# Designing a minibinder against 4-amino-4-deoxy-L-arabinose transferase

The target is 4-amino-4-deoxy-L-arabinose transferase from an Actinomycetes bacterium, possibly a single domain of it.

Target sequence: MDQALEGLVPRLEAAQPKCGATAVIAIDGRSGSGKTFLADRLVDACGAQIIRLEDLYGGWDGLDAGVDRAADALNSIASGIDPVSVPEFNWQTQQWDEPRVLAPSPLLIIEGCGAGASELAQWTSLLICVESDSETRKDRAQTRPDWPVFADHWDGWAAQEAAHIAASSVESRADVVVSN

Starting binder sequence: QIIIDVDPDTGDVYVFFRDPDDDDDIAEVVYYDAEDGQLYYADDDVDEDEYEKQYQAALLIAALFIANQ

Here is the predicted structure of the unmutated complex.
């Protein structure tokens, strides 16, 4: 067990960087699939930096806008800009907080529905897609603290997710699919 | 394409190689049995040269799911 972990972490960290000196791991998946759980474990195991697309969406109709903002951040990293500022949307106040400074890192995780967008592919070293069936995903979402608000937006958000996954062929392009 | 299948009821983990264009061409690489806590590796060689990056990432992901039981 522990020997497998010890052997794999350096190899993942040696992934070919495609975003300047940074290797980007994209974790895509629909709401309720478990992508946040996976991303958090990878951050802990590898010491990676993370961009969470939920901080970039800017609202319930903002999936594509969030991808655009992620592309801006990756372009800045690839251009050698240091420090890079990443927008941070506050869902409680529905306002933009002060941008977060992203520390330089050899390994960056981008997590959220949209992380596998074709617009980000030029910078992405590894694409992970996290899947679950729609009933399981909705059941999990209903246990979230924000479900009373999310319930009103579930269908509209699901439509944006489906459009994104189809338009970017995320499921077939993924290097790794996690069925959860 | 590497598939990591986590059984939510048992905690068992299966890792497969799959051709995304041919669902019937599947090779199991690793199985984690949550009851005995052991990893089982397939004896058959997988074409690791073609999927080395994905294979290493899949093993890391499987190990993380197992280690955080």
């Amino acid at each position: 067990m522990d020997q497998a972990l010890e052997g794999l972490v350096p190899r993942l960290e040696a992934a070919q960087p495609k975003c300047g000196a940074t290797a980007v791991i994209a974790i895509d998946g629909r709401s309720g699939s478990g992508k946040t759980f996976l991303a958090d474990r990878l951050v802990d195991a590898c010491g990676a930096q993370i961009i969470r697309l939920e901080d970039l969406y800017g609202g319930w109709d903002g999936l594509d806008a969030g991808v655009d903002r992620a592309a801006d951040a990756l372009n800045s990293i690839a251009s050698g800009i240091d420090p890079v500022s990443v927008p941070e949307f506050n869902w409680q106040t529905q306002q933009w907080d002060e941008p977060r400074v992203l520390a330089p890192s050899p390994l960056l995780i981008i997590e959220g529905c949209g992380a596998g967008a074709s617009e980000l592919a030029q910078w992405t070293s590894l694409l992970i897609c996290v899947e679950s069936d729609s009933e399981t995903r909705k059941d999990r979402a209903q246990t979230r603290p924000d479900w009373p608000v999310f319930a009103d937006h579930w269908d509209g958000w699901a439509a944006q997710e489906a459009a994104h996954i189809a338009a970017s062929s995320v499921e077939s392009r993924a290097d790794v699919v996690v069925s959860n | 394409q590497i598939i990591i299948d986590v059984d939510p009821d048992t905690g068992d983990v299966y890792v497969f190689f799959r051709d995304p264009d041919d669902d019937d061409d599947i090779a199991e690489v690793v199985y984690y049995d949550a009851e005995d806590g052991q990893l089982y590796y397939a004896d058959d060689d997988v074409d690791e040269d073609e999927y080395e990056k994905q294979y290493q990432a899949a093993l890391l992901i499987a190990a993380l799911f197992i280690a955080n039981q």

All structures and outcomes described here come from computation, and none has been measured in an experiment.

## The first strand and the helix

The first design changes Q to F at position 1, I to H at position 2 and Q to W at position 56. Binder Q1 hydrogen-bonds to the backbone of target E171 and A174 and touches V177, binder I2 pairs its backbone with target D175 and V177, and binder Q56 rests on target L8 and R11. The calculation strongly disfavors the combination and finds no reliable bound arrangement. Three new rings may crowd the interface, though none can be blamed individually.

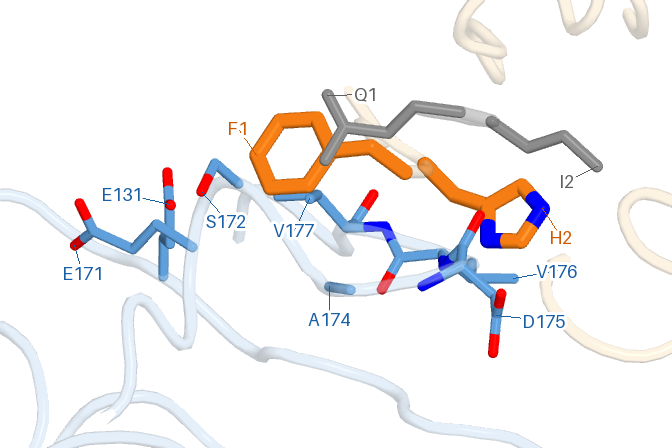
Q to F at position 1 and I to H at position 2, overlaid on the earlier pose near target E171, A174, D175 and V177, with old side chains gray, new ones orange and target residues blue. Here and below, any dashes link polar atoms that lie close in one sampled model; the discussion ignores those that don't recur across predictions.

The next edit is L to K at position 60, a helix site touching target L8, L12 and L42. The prediction is essentially unchanged, and the starting design stays. The lysine lies against target R11 and L12, while binder V6 gains contact with target N180. Its long carbon chain may partly stand in for leucine.

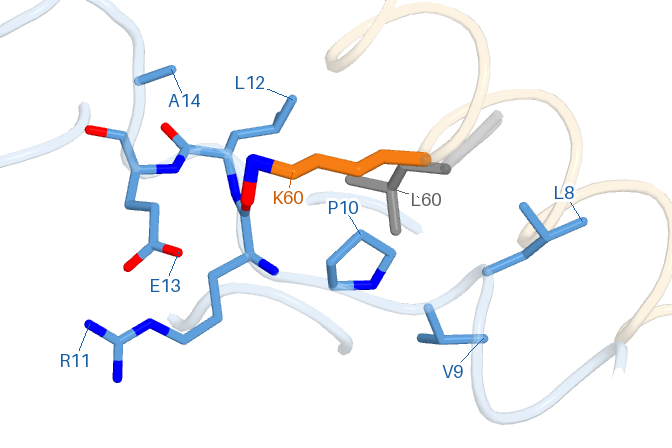
L to K at position 60, with target L8, R11 and L12.

Four edits follow: Y to M at position 32, Q to D at position 54, A to Q at position 57 and I to K at position 66. Binder Y32 touches target M1, which binder I66 only grazes, while binder Q54 hydrogen-bonds to target D175 and binder A57 meets target L126. This design comes out behind in the prediction, with its placement uncertain. Repulsion between the new aspartate and target D175 is one possible cause.

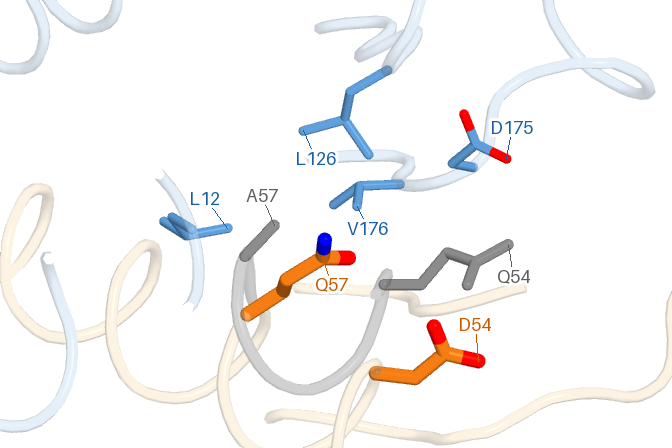
A to Q at position 57 and Q to D at position 54, with target L126 and D175.

Another design makes Q to P at position 1, removing the side chain beside target E171, A174 and V177, and D to E at position 43, a loop site without lasting target contact. The pair is predicted to improve binding and becomes the best design so far. The proline only brushes target A174, D175 and V177, and the glutamate stays clear of the target. These contacts do not explain the gain, but they suggest that the glutamine's hydrogen bonds are dispensable.

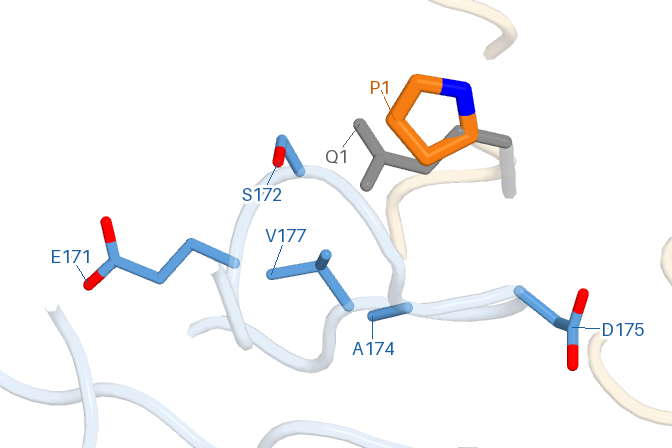
Q to P at position 1, with target A174, D175 and V177.

On this background come I to R at position 4, I to L at position 61, L to M at position 64 and F to W at position 65. The old residues touch, respectively, target V176 and V178; L38 and I128; R41 and L42; and F37, V178 and N180. The design falls far behind in the prediction and has no dependable pose. A charge among the target valines could be costly, as could reshaping three helix contacts at once.

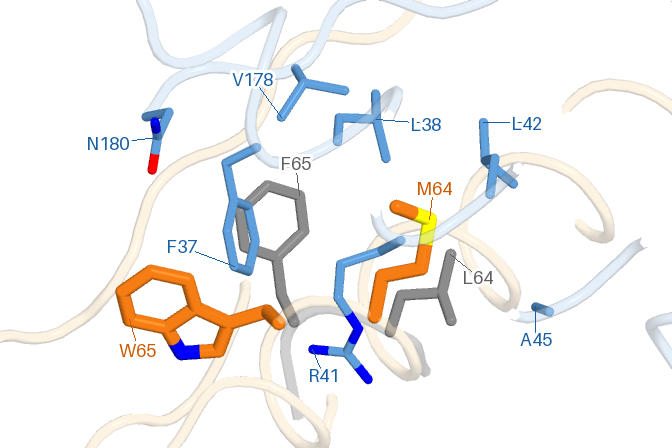
F to W at position 65 and L to M at position 64, superimposed on the earlier pose with target F37, R41, L42 and V178.

The next design carries Q to A at position 54, Q to H at position 56, A to R at position 57 and F to L at position 65. The two glutamines hydrogen-bond to target D175 and R11, the alanine touches target L126, and the phenylalanine meets target F37, V178 and N180. Binding is predicted to be greatly impaired, and no convincing complex emerges. Lost hydrogen bonds and a bulky arginine in place of alanine may both contribute.

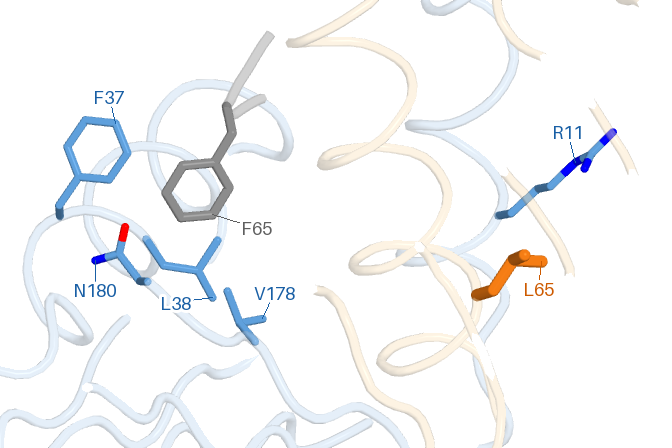
F to L at position 65, placed on the earlier pose with target F37, V178 and N180.

## The strand pairing and the region around target R11

Three edits fall on the first strand: P to M at position 1, I to V at position 2 and I to V at position 4. Binder P1 has only glancing contacts, binder I2 pairs with target D175 and V177, and binder I4 pairs with target V177 and S179 while touching V176 and V178. The calculation favors this design, and all three edits are carried forward.

The methionine lightly touches target E171, S172, A174, D175 and V177, and both valines preserve the backbone pairing. Binder V4 keeps target V178 but gives up V176, while binder K53 gains target L126 and binder I61 gains target V178. Valine suits a β-strand, and its smaller size may let the helix settle closer, although the edits are not tested separately.

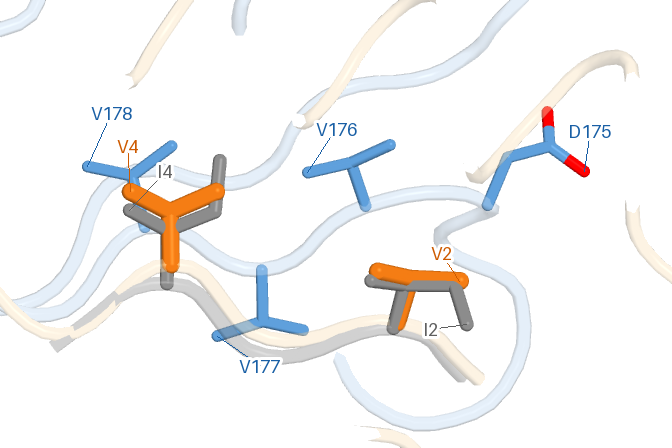
I to V at positions 2 and 4, with target D175, V176, V177 and V178.

A single edit, E to Y at position 52, replaces the helix residue that forms a salt bridge with target R11. The design comes out about level in the prediction and is not kept. The tyrosine scarcely reaches the arginine, and binder D5 loses contact with target S179. The salt bridge apparently adds little, perhaps because water competes for both charges.

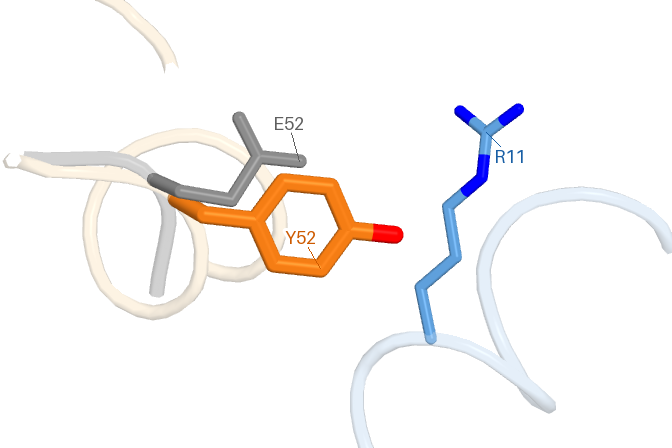
E to Y at position 52, with target R11.

The following design changes V to R at position 2 and V to I at position 4, the residues paired with target D175, V177 and S179. It is heavily disfavored by the calculation, which cannot place the binder reliably. Since earlier designs accommodate isoleucine at position 4, the arginine is the likelier cause, possibly because it disturbs packing around the strand.

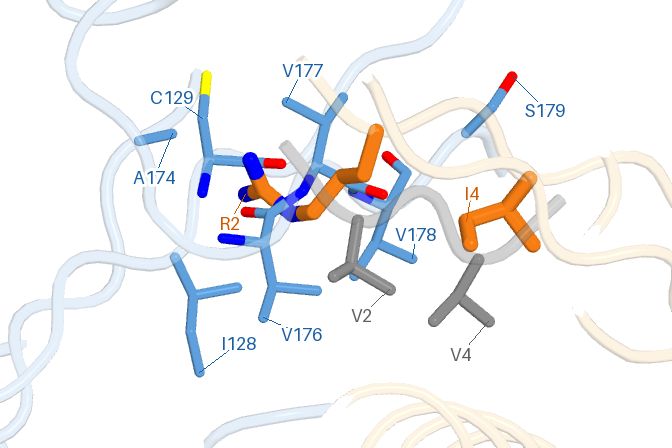
V to R at position 2 and V to I at position 4, overlaid on the earlier pose with target V176, V177, V178 and S179.

Next come Q to W at position 54, Q to D at position 56, I to W at position 66 and N to L at position 68. The original residues contact target D175, R11, M1 and F37, respectively, with binder Q56 making a hydrogen bond. The prediction puts this design far behind and leaves its pose unresolved. An aspartate might complement target R11, but any benefit could be masked by the two large tryptophans.

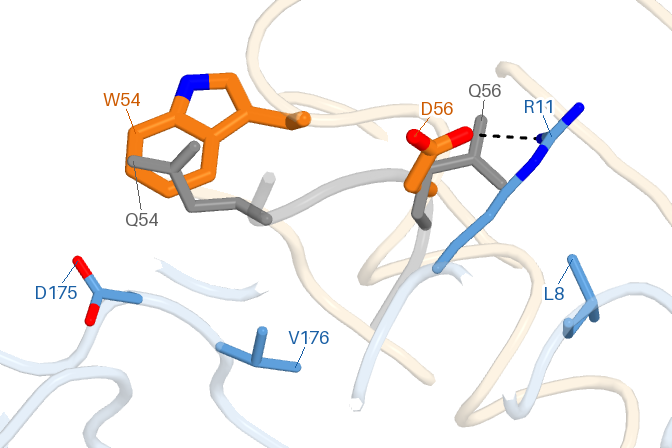
Q to W at position 54 and Q to D at position 56, with target R11 and D175.

## The helix face and the target's hydrophobic surface

One design combines E to K at position 52, L to V at position 64, F to R at position 65 and N to Q at position 68. Binder E52 pairs with target R11, and binder L64 touches target L5, R41 and L42. Binder F65 and N68 share target F37, with the phenylalanine also reaching target V178 and N180. These edits are predicted to impair binding severely, leaving no credible pose. Plausible liabilities are a lysine facing target R11 and an arginine in a largely nonpolar site.

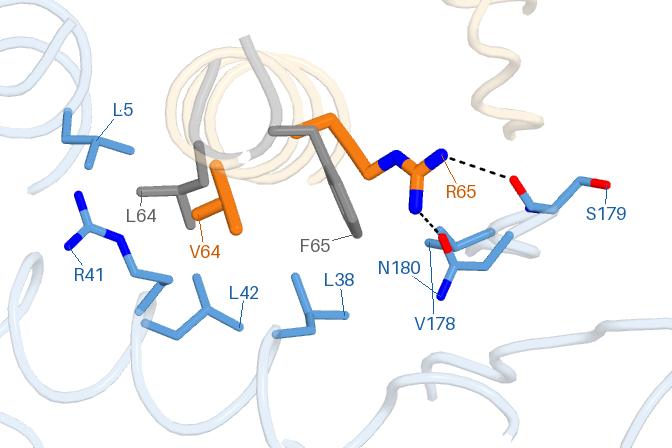
L to V at position 64 and F to R at position 65, with target L5, R41, L42 and V178.

The next set is D to P at position 5, V to T at position 6, L to F at position 64 and N to E at position 68. Binder D5 touches target S179 and binder V6 pairs with its backbone, while binder L64 meets target L5, R41 and L42 and binder N68 meets target F37. The calculation disfavors the set by a wide margin and settles on no clear complex. Proline lacks a backbone NH and may distort the strand, and phenylalanine may be too large for its site.

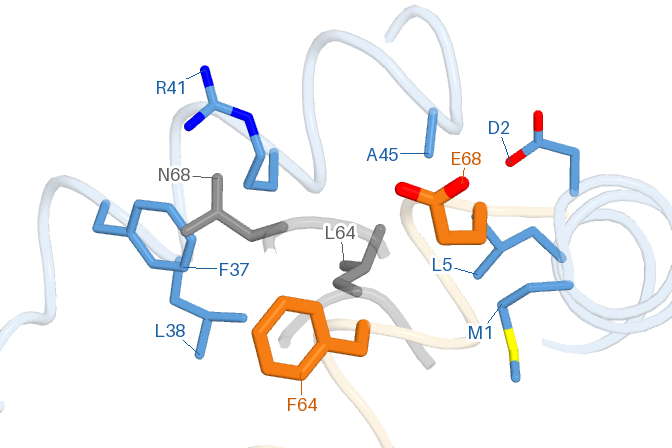
L to F at position 64 and N to E at position 68, superimposed on the earlier pose with target L5, F37 and R41.

A further design makes V to F at position 4, D to S at position 5 and L to F at position 60. The old side chains touch, in turn, target V178; S179; and L8, L12 and L42. It comes out far behind in the prediction, without a trustworthy placement. Either ring could overfill its site, and the tolerance of lysine at position 60 suggests that shape may matter more there than hydrophobicity alone.

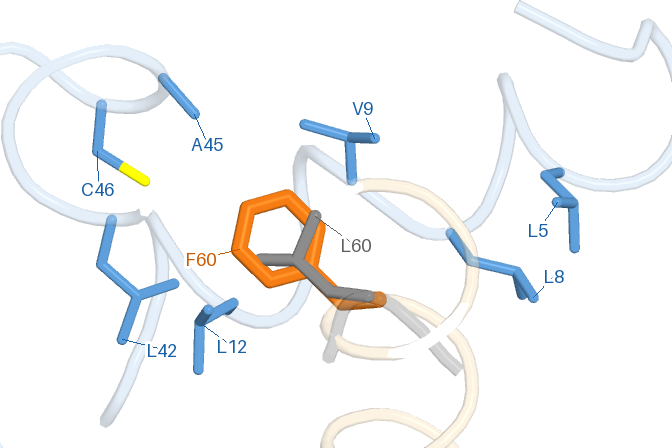
L to F at position 60, with target L8, L12 and L42.

The edit K to L at position 53 replaces a lysine that hydrogen-bonds to the backbone of target S125 and rests on target L126. Predicted binding improves, making this the best design so far. The leucine sits against target L12, A15 and L126. Binder M1 and V6 gain contacts with target S172 and N180, respectively, and binder D5 loses target S179. Covering this nonpolar patch probably repays the lost hydrogen bond, and here the gain belongs to a single edit.

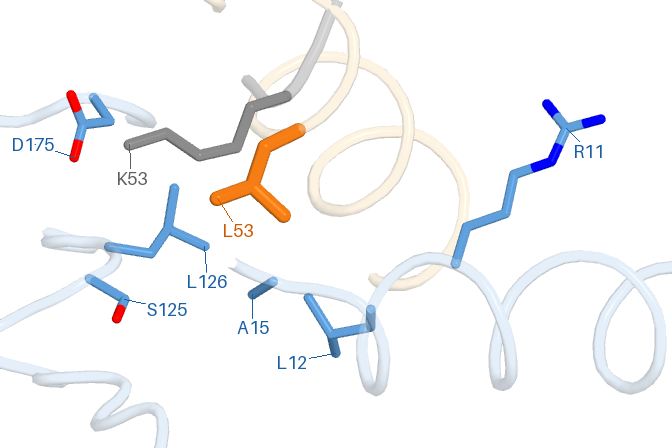
K to L at position 53, with target L12, A15, S125 and L126.

## The end of the helix and the surrounding scaffold

Two edits come next: A to K at position 27, on the third strand with no persistent target contact, and L to I at position 64, beside target L5, R41 and L42. The calculation shows no clear preference, so neither is retained. The lysine makes no lasting contact, while the isoleucine trades target L5 for F37 and L38 and keeps R41 and L42. Binder E52 forms its salt bridge with target R11, and binder V6 loses target N180. The two isomers appear to fill position 64 comparably well.

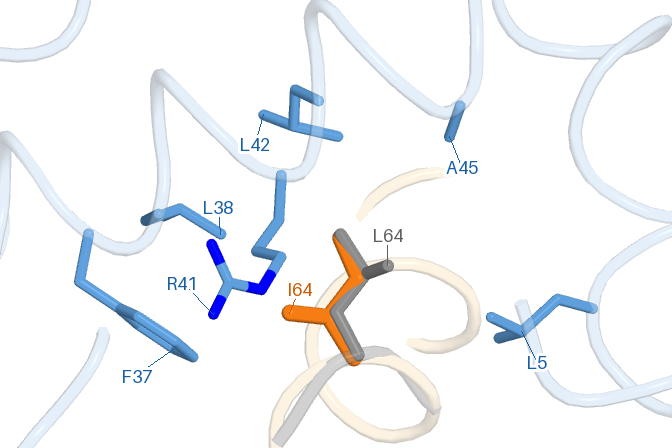
L to I at position 64, with target L5, F37, L38, R41 and L42.

Another design introduces Q to Y at position 54, I to R at position 61, F to H at position 65 and A to I at position 67. Binder Q54 touches target D175, binder I61 touches target L38, I128 and V178, and binder F65 touches target F37, V178 and N180. Binder A67 has no regular partner. A large loss of binding is predicted, and the pose is indeterminate. Burying an arginine among aliphatic side chains is a likely penalty, perhaps compounded by the more polar ring at position 65.

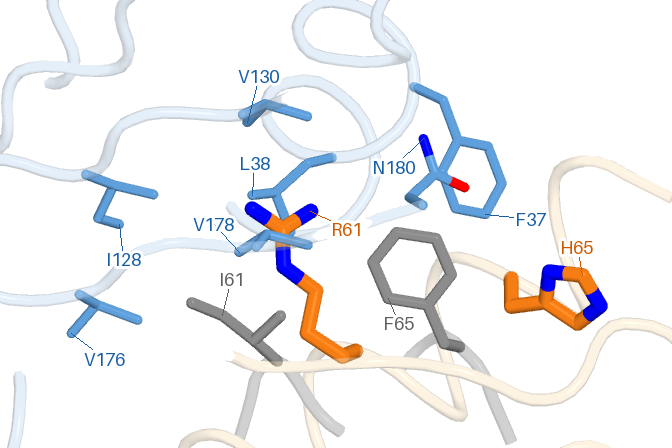
I to R at position 61 and F to H at position 65, placed on the earlier pose with target F37, L38, I128 and V178.

The edit L to I at position 64 returns, together with P to Q at position 8, V to A at position 29 and A to F at position 42. Of the old residues, only the leucine consistently touches the target, at L5, R41 and L42. This design comes out ahead in the prediction, and all four edits are kept.

Binder Q8 reaches from its loop to hydrogen-bond with target N180, which binder V6 no longer touches. Binder I64 again meets target F37, L38, R41 and L42, binder L60 picks up target L5, and binder E52 pairs with target R11. Positions 29 and 42 still make no steady contact. Because the isoleucine brought no gain in its earlier setting, the new hydrogen bond is a plausible contributor, though effects within the binder's fold cannot be excluded.

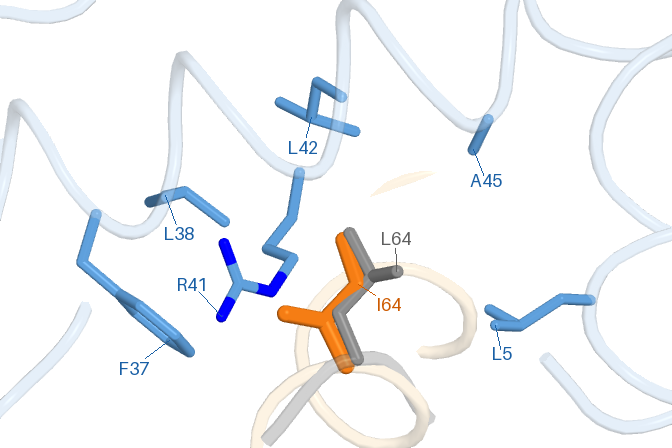
L to I at position 64 in the four-edit design, with target F37, L38, R41 and L42.

The edit E to L at position 28 alters a third-strand residue with no stable target contact. Predicted binding stays about the same, and the edit is not adopted. The leucine also remains off the interface, which probably explains the indifference.

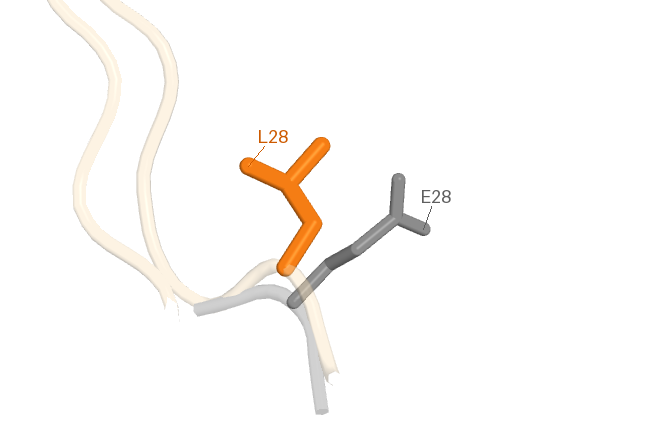
E to L at position 28, with no target residue close enough to be drawn.

## What the target asks of a binder

The best design overall is the one that introduces binder Q8, A29, F42 and I64, retaining M1, V2, V4, E43 and L53 from earlier designs. It comes out far ahead of the starting design in the prediction, with a confidently modelled interface.

Final binder sequence: MVIVDVDQDTGDVYVFFRDPDDDDDIAEAVYYDAEDGQLYYFEDDVDEDEYELQYQAALLIAAIFIANQ

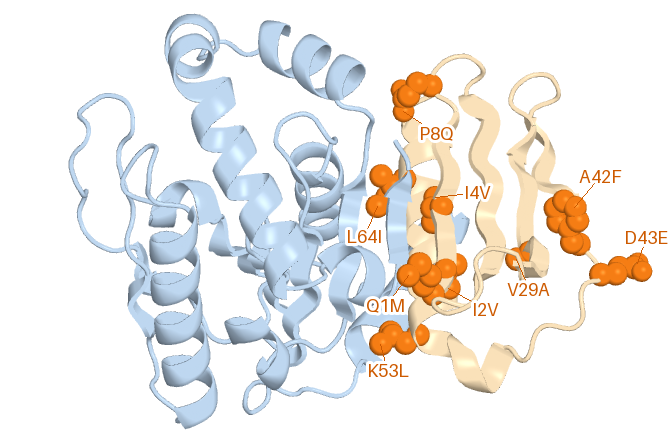
The final complex, with the target pale blue, the binder pale orange and side chains that differ from the start shown as orange spheres.

The predictions favor a binder that pairs a strand with the target and lays a helix beside it. Binder positions 2, 4 and 6 make backbone hydrogen bonds with target D175, V177 and S179, and β-branched residues suit them, with valine at all three in the best design.

On the helix, the predictions favor aliphatic side chains. Binder L53 covers target L12, A15 and L126, the most clearly isolated gain. Binder L59, L60 and A63 together cover target L5, L8 and L42, and binder I61 meets target L38, I128 and V178. Position 64 accepts leucine or isoleucine against target R41 and L42, and binder F65 supplies an aromatic ring beside target F37 and V178.

Polar contacts border this surface, joining binder Q8, Q54 and E52 to target N180, D175 and R11, respectively, although the salt bridge appears optional. The predictions argue against arginine at positions 2, 4, 57, 61 and 65, proline within the paired strand, and larger rings at positions 4, 54, 56, 60 and 64. Each of those warnings rests on designs with several edits, so it is less certain than the preference for leucine at position 53.